Mutating a minibinder against a PilZ domain-containing protein

The target is a PilZ domain-containing protein from Gammaproteobacteria.

Target sequence: MPPLENADKPVKTNRKIILSGKNGQAHALLVDLSAQHAGVISQRGAKEGTELELIFEIPAFKQFVTLALSAVVSHRHRAKEGVYLKFSFTRNTPEEQAALEDFLAYKHRLLEMGRQQAHPHESLE

Starting minibinder sequence: MSEEEFLQKIEEITDFAMYLAVYKLEKKSKNKAKEIVKKIKKEKENLKKILKEKFNDPEALKEIKRRLRRLRKKFQ

A model of the two together, with the target as the first chain:
């Protein structure tokens, strides 16, 4: 059997995000997104295992949808513009999951359009 | 509205317009969807350039707002 190639490929983003916890909210930058994970650049660090609510807006279902997803910090490291925090989503409603998947399908289709149009034999970066 | 907030609005509204173009058109005509996506990407870069060069010009900001409203309306 061929090895599984897991298709949890993140897409690059540049969207405002709010990290919300018991002690308040912080504004940060959403820099990558997949069906199970979000990558965030924040000026505020957080320990691995910290659970926060991630609040951000995406196009889904032909409108702007605001998501509020529970997530836990799974990895962190220093980045040029702050701290990179990787979040794993812990519990999504079916509606939240559907919105994520709708947006991600669009982003992957957008990438495929660019690949087919410009460089049929080369991958896009 | 700050320069960063304008930039974010440009990114979000053009992304929304491209989302609708893909959603509505790709199954009917891949070439038409690709053409519209290309036009929206060009408009995005034009608006970002205006913002970067002319953020302190009220008429330029008014023009950016007008063009963003037009994009939002066209695909709604």
């Amino acid at each position: 059997m061929p090895p599984l190639e897991n298709a949890d490929k993140p897409v690059k983003t540049n969207r405002k995000i709010i990290l919300s916890g018991k002690n308040g909210q912080a504004h940060a930058l959403l820099v990558d997104l997949s069906a199970q994970h979000a990558g965030v650049i924040s000026q505020r660090g957080a320990k691995e295992g910290t659970e926060l609510e991630l609040i951000f807006e995406i196009p889904a279902f032909k409108q702007f949808v605001t998501l509020a997803l529970s997530a836990v910090v799974s990895h962190r490291h220093r980045a040029k513009e702050g701290v990179y925090l990787k979040f794993s989503f812990t519990r999504n409603t079916p509606e939240e999951q559907a919105a994520l998947e709708d947006f991600l399908a669009y982003k992957h289709r957008l990438l495929e359009m660019g690949r087919q149009q410009a460089h049929p034999h080369e991958s896009l970066e | 509205m700050s320069e960063e907030e304008f930039l974010q609005k440009i990114e979000e509204i053009t992304d929304f317009a491209m989302y609708l173009a893909v959603y509505k058109l790709e199954k009917k005509s891949k070439n038409k969807a690709k053409e519209i996506v290309k036009k929206i990407k060009k408009e995005k870069e034009n608006l970002k350039k205006i913002l970067k060069e002319k953020f302190n010009d009220p008429e330029a900001l008014k023009e950016i707002k007008r063009r963003l409203r037009r994009l939002r309306k066209k695909f709604q």

Every structure and effect described here is a prediction, and none rests on measured binding.

Design 1 introduces K73R into the starting binder, and predicted affinity is essentially unchanged. Position 73 lies in the binder's third helix, where neither lysine nor arginine makes lasting contact with the target. The starting binder remains the parent sequence, the best so far and the basis for the next mutations.

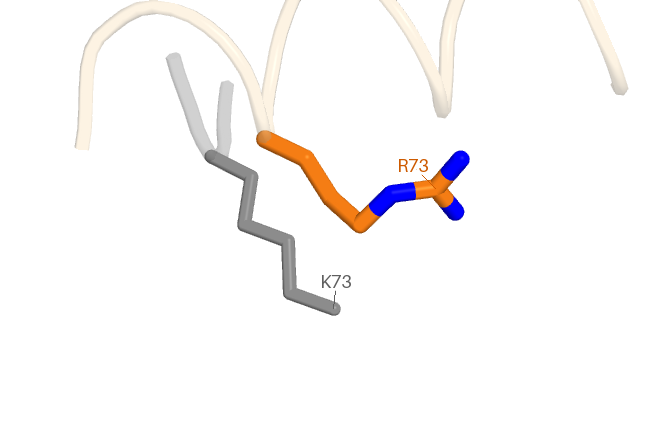
K73R, with no target residue near enough to draw; close-ups show the old side chain in gray, the new one in orange and target residues in blue. Each close-up shows one of several predicted models, with close polar atoms joined by dashes; the description keeps to bonds found in a majority of the models.

Design 2 carries V22F+E26I, and predicted affinity falls sharply. In the parent's first helix, Val22 rests against target Tyr106, Arg109 and Met113, while Glu26 forms a salt bridge with Arg109 and touches Met113. The mutant has no reliable modelled binding position. Phenylalanine may crowd the target helix, and isoleucine cannot form a salt bridge, but the two effects cannot be separated.

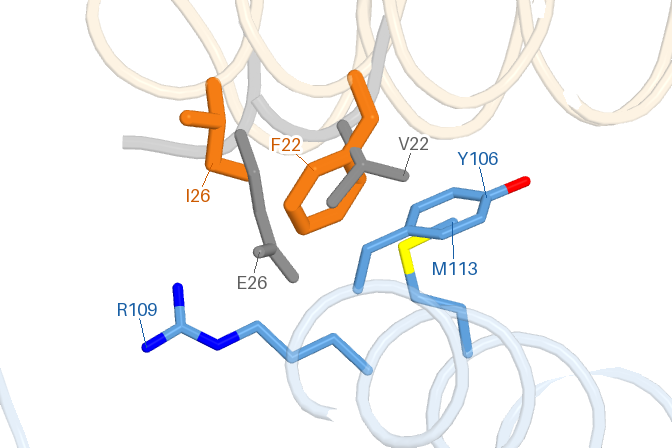
V22F+E26I with target Tyr106, Arg109 and Met113.

Design 3, Y19F, is strongly disfavored by the calculation. Binder Tyr19, in the first helix, contacts target Pro59, Ala60, Lys62, Asp102 and Tyr106, and hydrogen bonds to Asp102 and the backbone of Phe61 and Lys62. Phenylalanine keeps the ring and lacks only the hydroxyl, yet the complex can no longer be modelled with confidence. The hydroxyl's bonds probably anchor the binder between a target loop and helix.

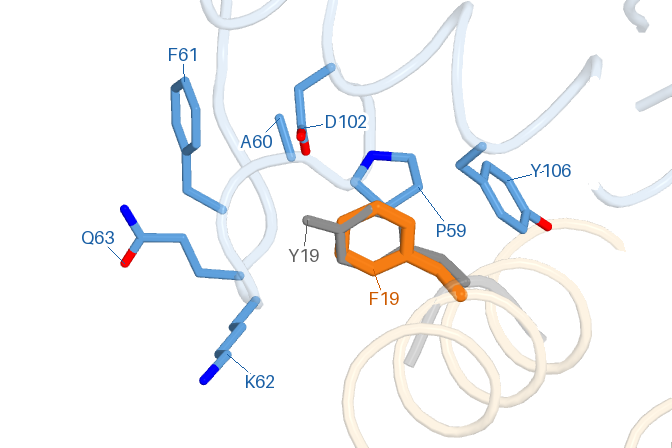
Y19F with target Pro59 through Gln63, Asp102 and Tyr106.

Design 4 combines Q8T+E11N+Y19F and gives a large predicted loss, again without a dependable complex. In the parent's first helix, Gln8 lies against target Lys16 and Glu11 grazes target Asn14. Since Y19F alone is enough to produce this outcome, little can be learned about the other two mutations.

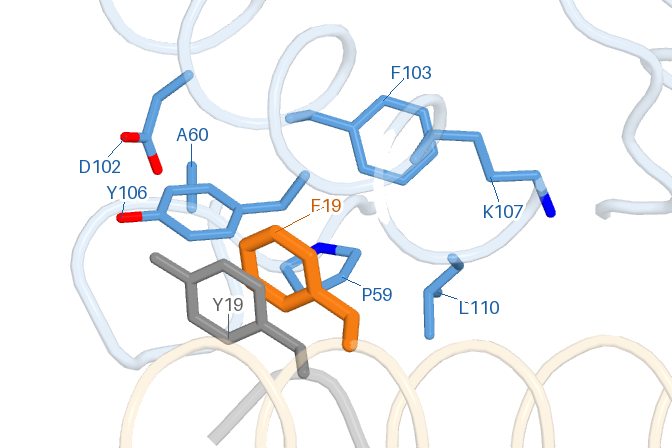
Y19F with target Pro59, Ala60, Asp102, Phe103, Tyr106, Lys107 and Leu110.

With E12K+F16Q, design 5 is inferior by the score. Binder Glu12 sits near the like charge of target Glu57, whereas Lys12 forms a salt bridge with it and touches target Phe64. Binder Gln8 also gains a hydrogen bond to the backbone of target Lys16. However, binder Phe16 covers target Pro59, Lys62, Gln63 and Phe64, and Gln16 reaches only Phe64. The lost nonpolar packing plausibly outweighs the new polar bonds, and the parent is kept.

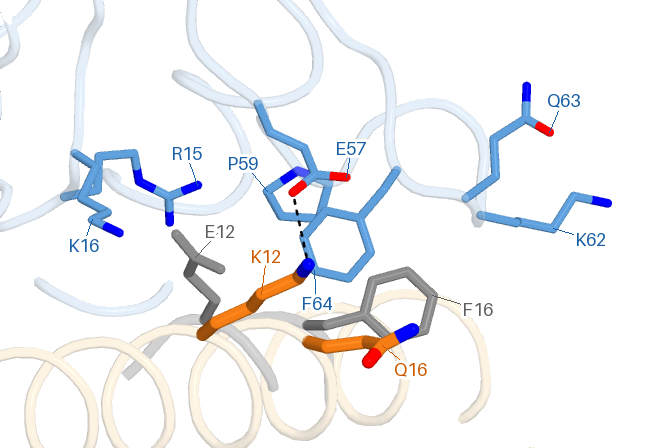
E12K+F16Q with target Arg15, Lys16, Glu57, Pro59 and Lys62 through Phe64.

Design 6 makes E11H+K27E+K34R, and predicted affinity decreases greatly, with the binder's placement left uncertain. In the parent, Glu11 only brushes the target, Lys27 has no persistent contact, and Lys34 in the second helix leans on target Met113. These modest contacts do not explain so large a loss.

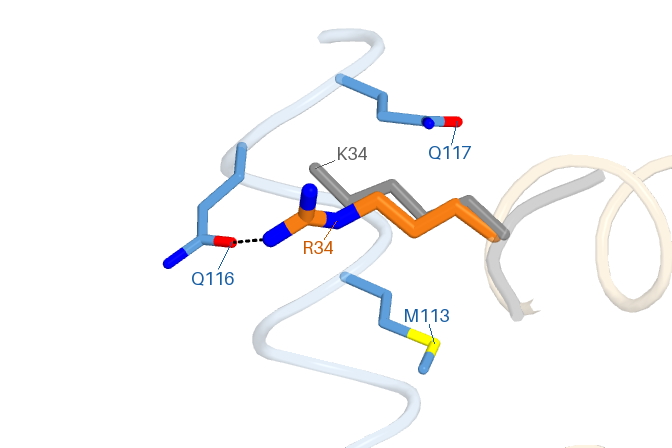
K34R with target Met113, Gln116 and Gln117.

For design 7, E12R+K34D, the score is about level with the parent's. Binder Arg12 replaces the repulsion from target Glu57 with a salt bridge and touches target Phe64. Binder Asp34 keeps the contact with target Met113 and pairs with target Arg109. Both charge reversals look sensible, but exposed salt bridges often yield little because water already solvates the charges well. Neither mutation is carried forward.

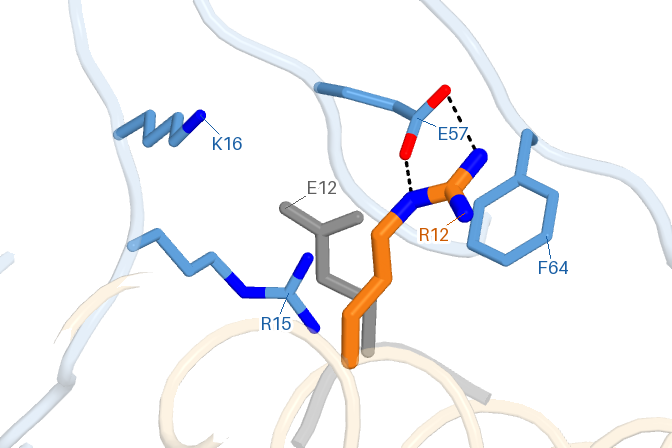
E12R with target Arg15, Lys16, Glu57 and Phe64.

Design 8, Y23R, brings a predicted gain. Tyr23, in the binder's first helix, contacts only target Lys62. Arg23 instead forms a salt bridge with target Asp102 and lies against target Tyr106. Elsewhere, binder Lys24 takes up contact with Lys62, and binder Lys34 comes near the like charge of target Arg109. Arginine probably helps because it is long enough to offer a positive charge to the same aspartate that binder Tyr19 engages. This design becomes the parent sequence.

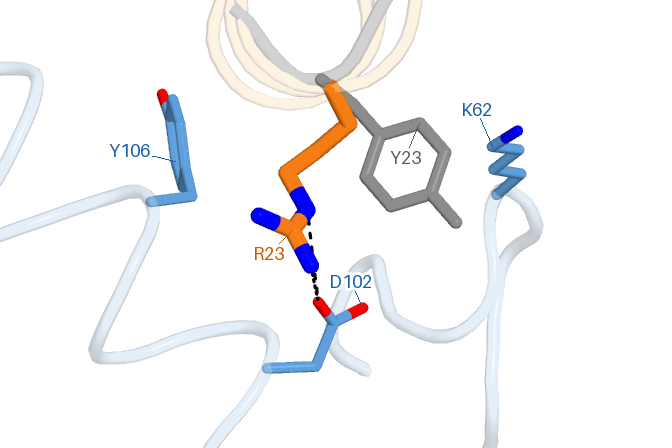
Y23R with target Lys62, Asp102 and Tyr106.

Design 9 adds Q8F+V22I, and predicted affinity rises. Where binder Gln8 touches only target Lys16, Phe8 spreads across Asn14, Arg15, Lys16 and Leu29. Binder Ile22 keeps valine's contacts with target Tyr106, Arg109 and Met113 and also reaches Leu110, which binder Val37 no longer touches. Binder Arg23 gains a hydrogen bond to the backbone of target Asp102. Both new side chains offer more nonpolar surface, a likely source of the gain, though neither is tested alone. Both enter the parent sequence.

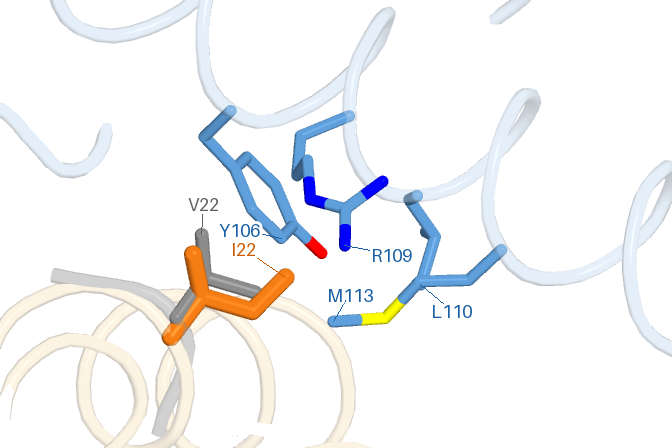
V22I with target Tyr106, Arg109, Leu110 and Met113.

Design 10, E4Q+F16M+K74L, is superior by the score. In the binder's first helix, Gln4 just reaches target Leu29, where Glu4 has no regular contact, and Met16 covers target Pro59, Gln63 and Phe64 as the parent's Phe16 does. Position 74, in the third helix, stays clear of the target with either residue. Binder Ile22 loses its contact with target Leu110, and binder Glu26 loosens against target Arg109. Flexible methionine may fit its patch more comfortably, but the contacts do not account for the gain. All three mutations pass into the parent sequence.

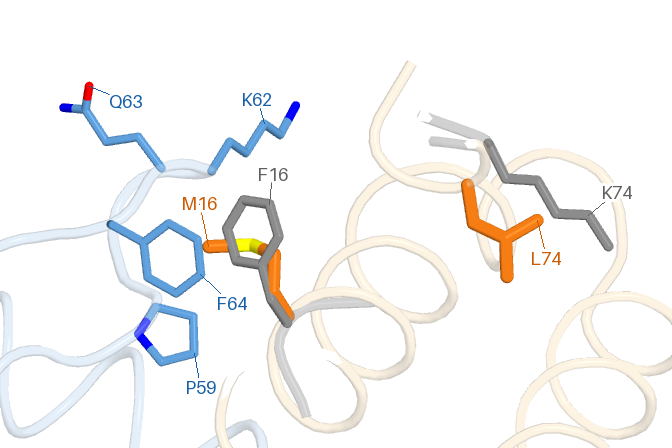
F16M+K74L with target Pro59, Lys62, Gln63 and Phe64.

Design 11 makes D15E+Y19W+E35D, and predicted affinity drops steeply, leaving no trustworthy model of the complex. Asp15, in the binder's first helix, forms salt bridges with target Arg15 and Lys107 and both contacts and hydrogen bonds to target Tyr106. Glutamate keeps the charge but carries it farther out, while tryptophan at position 19 is bulkier than tyrosine and lacks its hydroxyl. Either could upset the geometry. Binder Glu35, which has no stable target contact, is a less likely cause.

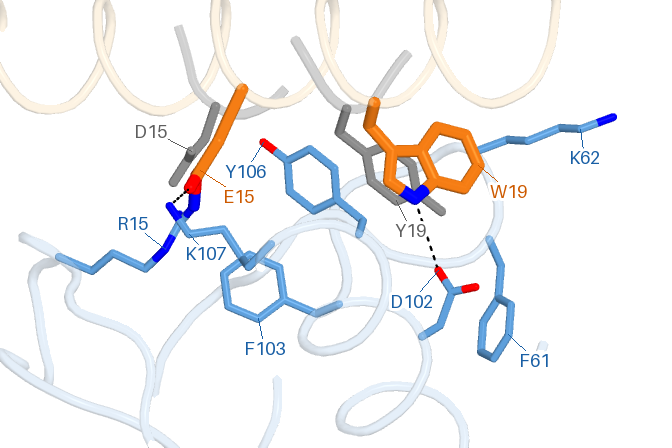
D15E+Y19W with target Arg15, Phe61, Lys62, Asp102, Phe103, Tyr106 and Lys107.

Design 12, Y19H+K24R+E26R, is far inferior by the score and cannot be placed reliably on the target. The parent's Lys24 only skims target Lys62, and its Glu26 skims target Arg109 and Met113. Histidine can hydrogen bond, but is probably too short to reach the partners of binder Tyr19. Arg26 would also bring positive charge toward Arg109, so the loss may have several causes.

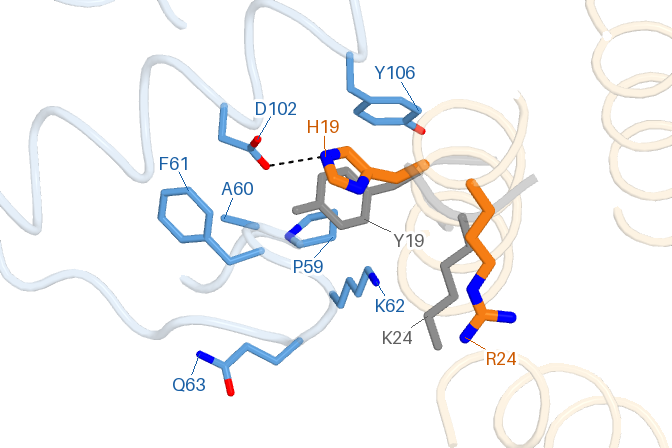
Y19H+K24R with target Pro59 through Gln63, Asp102 and Tyr106.

Under F8Y+M16F+R23Y, in design 13, predicted affinity decreases. Binder Tyr8 retains the contacts with target Arg15, Lys16 and Leu29, and binder Phe16 those with target Pro59, Gln63 and Phe64. Binder Tyr23 touches target Lys62, as the parent's arginine does, but gives up the salt bridge and backbone hydrogen bond to Asp102. Although binder Glu26 regains contact with target Arg109, the missing bonds seem to matter more, consistent with design 8.

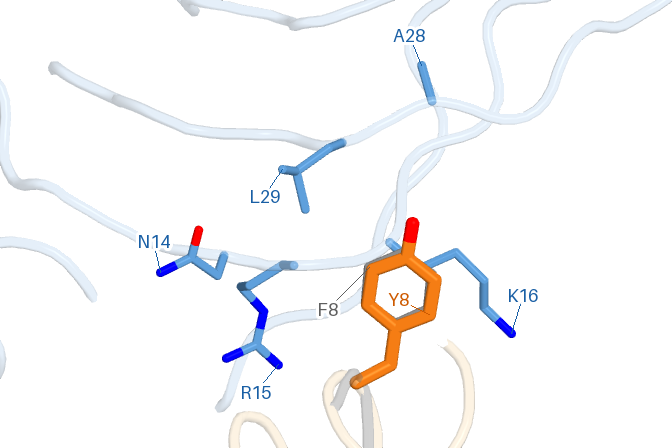
F8Y with target Asn14, Arg15, Lys16, Ala28 and Leu29.

Design 14 contains D15A+K34E+K41N and is heavily disfavored by the calculation, which finds no convincing bound arrangement. Alanine removes the carboxylate that pairs binder position 15 with target Arg15 and Lys107. In the parent's second helix, Lys34 touches target Met113 and hydrogen bonds to Gln116, while Lys41 rests on target Leu110. An acidic residue at position 34 is tolerated in design 7, so D15A is the stronger suspect, though K41N may contribute.

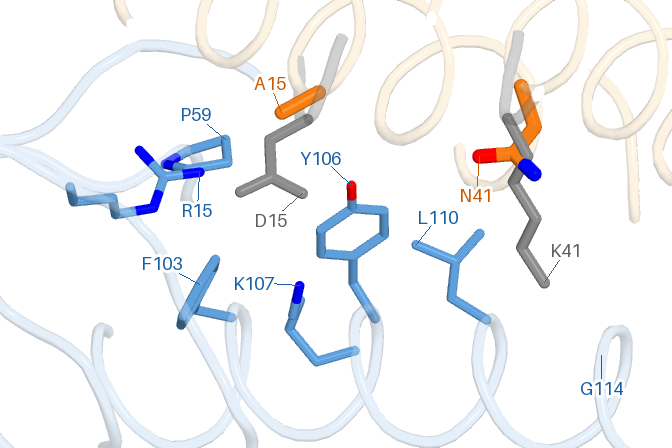
D15A+K41N with target Arg15, Pro59, Phe103, Tyr106, Lys107, Leu110 and Gly114.

From E12D+I22R+K41Q, design 15 incurs a large predicted loss, and its mode of binding is unresolved. The parent's Glu12 only grazes target Arg15, Lys16 and Phe64, and its Lys41 contacts target Leu110. Binder Ile22 sits against target Tyr106, Arg109 and Met113, so arginine here would put a long, charged side chain on a largely nonpolar patch beside another arginine. That mismatch is a plausible cause, but it is not isolated.

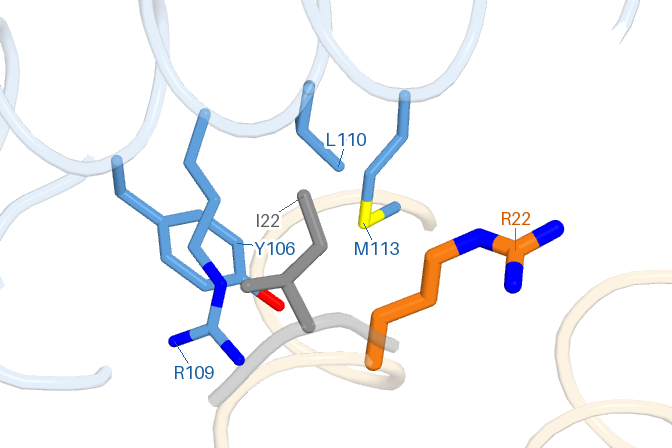
I22R with target Tyr106, Arg109, Leu110 and Met113.

Design 16 is F8Y alone, and predicted affinity holds roughly steady. Either ring at binder position 8 lies against target Arg15, Lys16 and Leu29, and the added hydroxyl finds no new partner. Unlike position 19, this site appears indifferent to the hydroxyl. The result also points to M16F or R23Y as the source of the loss in design 13. The parent keeps Phe8.

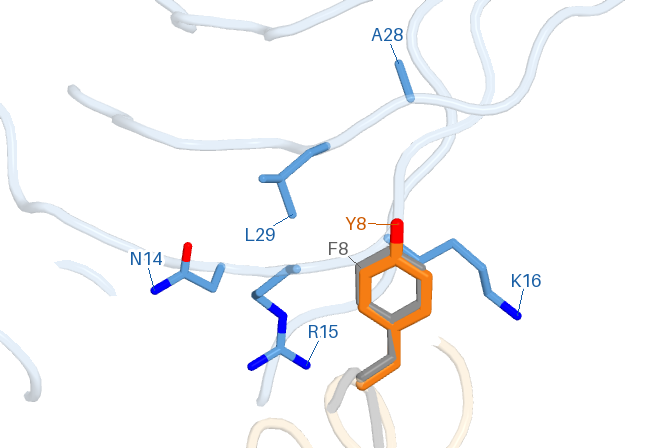
F8Y with target Asn14, Arg15, Lys16, Ala28 and Leu29.

Design 17 pairs E11D+R23Y, and predicted affinity falls a long way. Binder Asp11 hydrogen bonds to target Asn14, which Glu11 simply touches, and binder Glu26 regains contact with target Arg109. Binder Tyr23 again keeps only target Lys62 and forfeits the bonds to Asp102. This supports the value of Arg23, although the contacts do not show why the loss exceeds that of design 13.

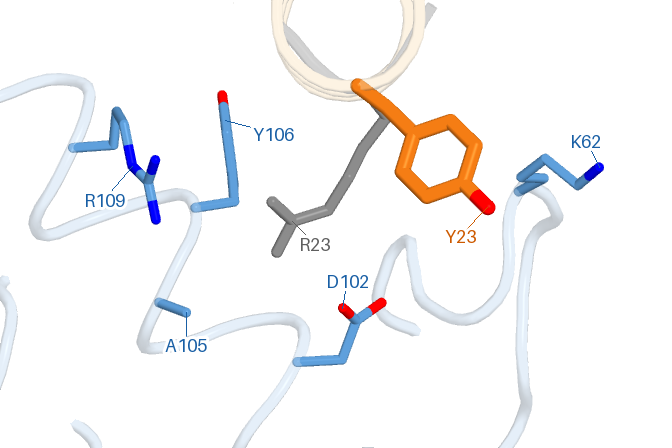
R23Y with target Lys62, Asp102, Ala105, Tyr106 and Arg109.

Design 18, M18F, is disfavored by the calculation. Methionine and phenylalanine at this first-helix position both contact target Tyr106 and Leu110, but their neighbors shift. Binder Ile22 gains target Leu110 and binder Arg23 gains Tyr106, while Arg23 loses its hydrogen bond to the backbone of target Asp102. In the binder's second helix, Lys34 and Lys41 lose their packing against target Met113 and Leu110, respectively. The rigid ring may nudge that helix away from the target, so Met18 stays.

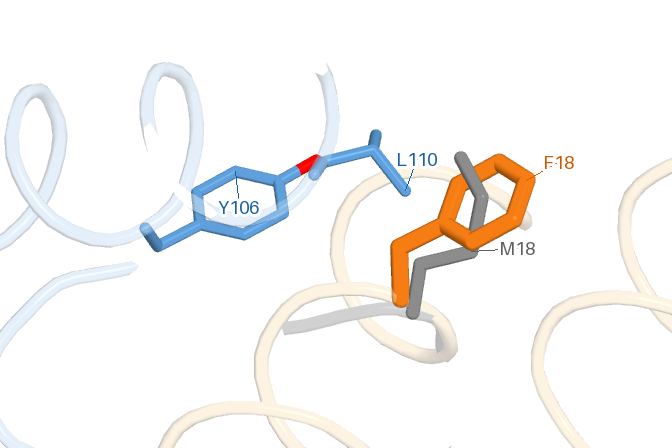
M18F with target Tyr106 and Leu110.

With E11D+D15N, design 19 shows a large predicted loss and no well-defined complex. The parent's Glu11 touches target Asn14. Asparagine at binder position 15 resembles aspartate in size and can hydrogen bond, but cannot form salt bridges with target Arg15 and Lys107. The missing charge is a likely explanation. However, E11D also appears in design 17, another large loss, and may share responsibility.

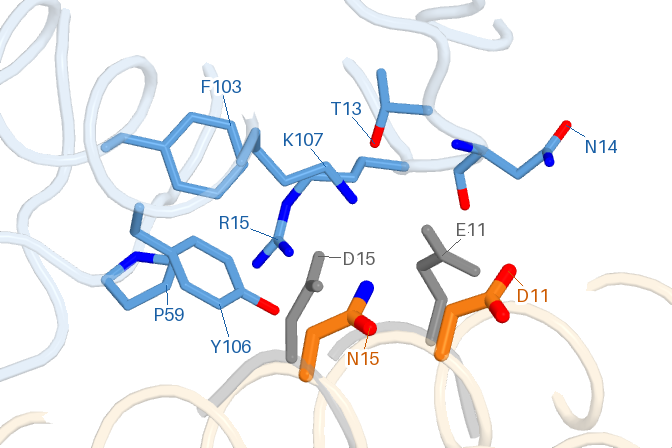
E11D+D15N laid onto the parent's pose, with target Thr13, Asn14, Arg15, Pro59, Phe103, Tyr106 and Lys107.

The best design overall is design 10, which carries E4Q+Q8F+F16M+V22I+Y23R+K74L relative to the start. It is far superior to the starting binder by the score, and its interface is predicted with confidence.

Final sequence: MSEQEFLFKIEEITDMAMYLAIRKLEKKSKNKAKEIVKKIKKEKENLKKILKEKFNDPEALKEIKRRLRRLRKLFQ

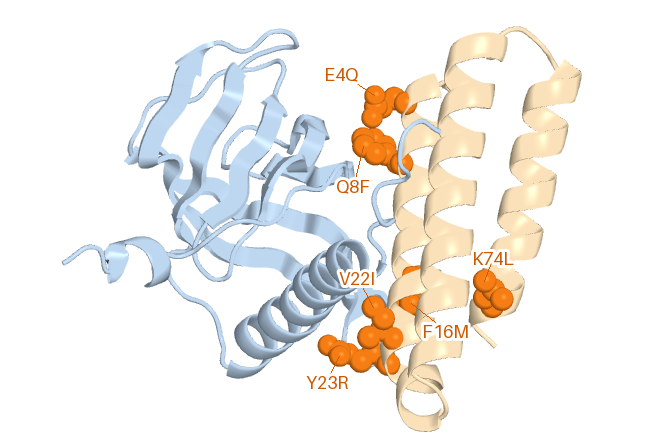
The final complex, with the target in pale blue, the binder in pale orange and the side chains that differ from the start as orange spheres.

Against this target, the predictions favor a binder whose first helix supplies precisely placed polar groups. The clearest requirement is tyrosine at position 19, hydrogen bonding to target Asp102 and the backbone of Phe61 and Lys62. Arginine is favored over tyrosine at position 23, where it also engages Asp102. Aspartate at position 15 suits target Arg15, Lys107 and Tyr106, and every design that replaces it fares much worse, though always alongside other mutations.

Around these residues, the predictions favor nonpolar side chains of suitable size. Binder position 8 takes phenylalanine or tyrosine against target Arg15, Lys16 and Leu29, and position 16 takes methionine, or perhaps less well phenylalanine, against Pro59, Gln63 and Phe64. Met18 and a branched aliphatic residue at position 22 cover the target helix from Tyr106 to Met113, supported by Lys34, Val37 and Lys41 from the binder's second helix. The calculation argues against removing the Tyr19 hydroxyl or placing phenylalanine at position 18 and, less directly, against glutamine at position 16 and phenylalanine or arginine at position 22. Extra salt bridges from positions 12 and 34 bring no net predicted gain in the combinations tried.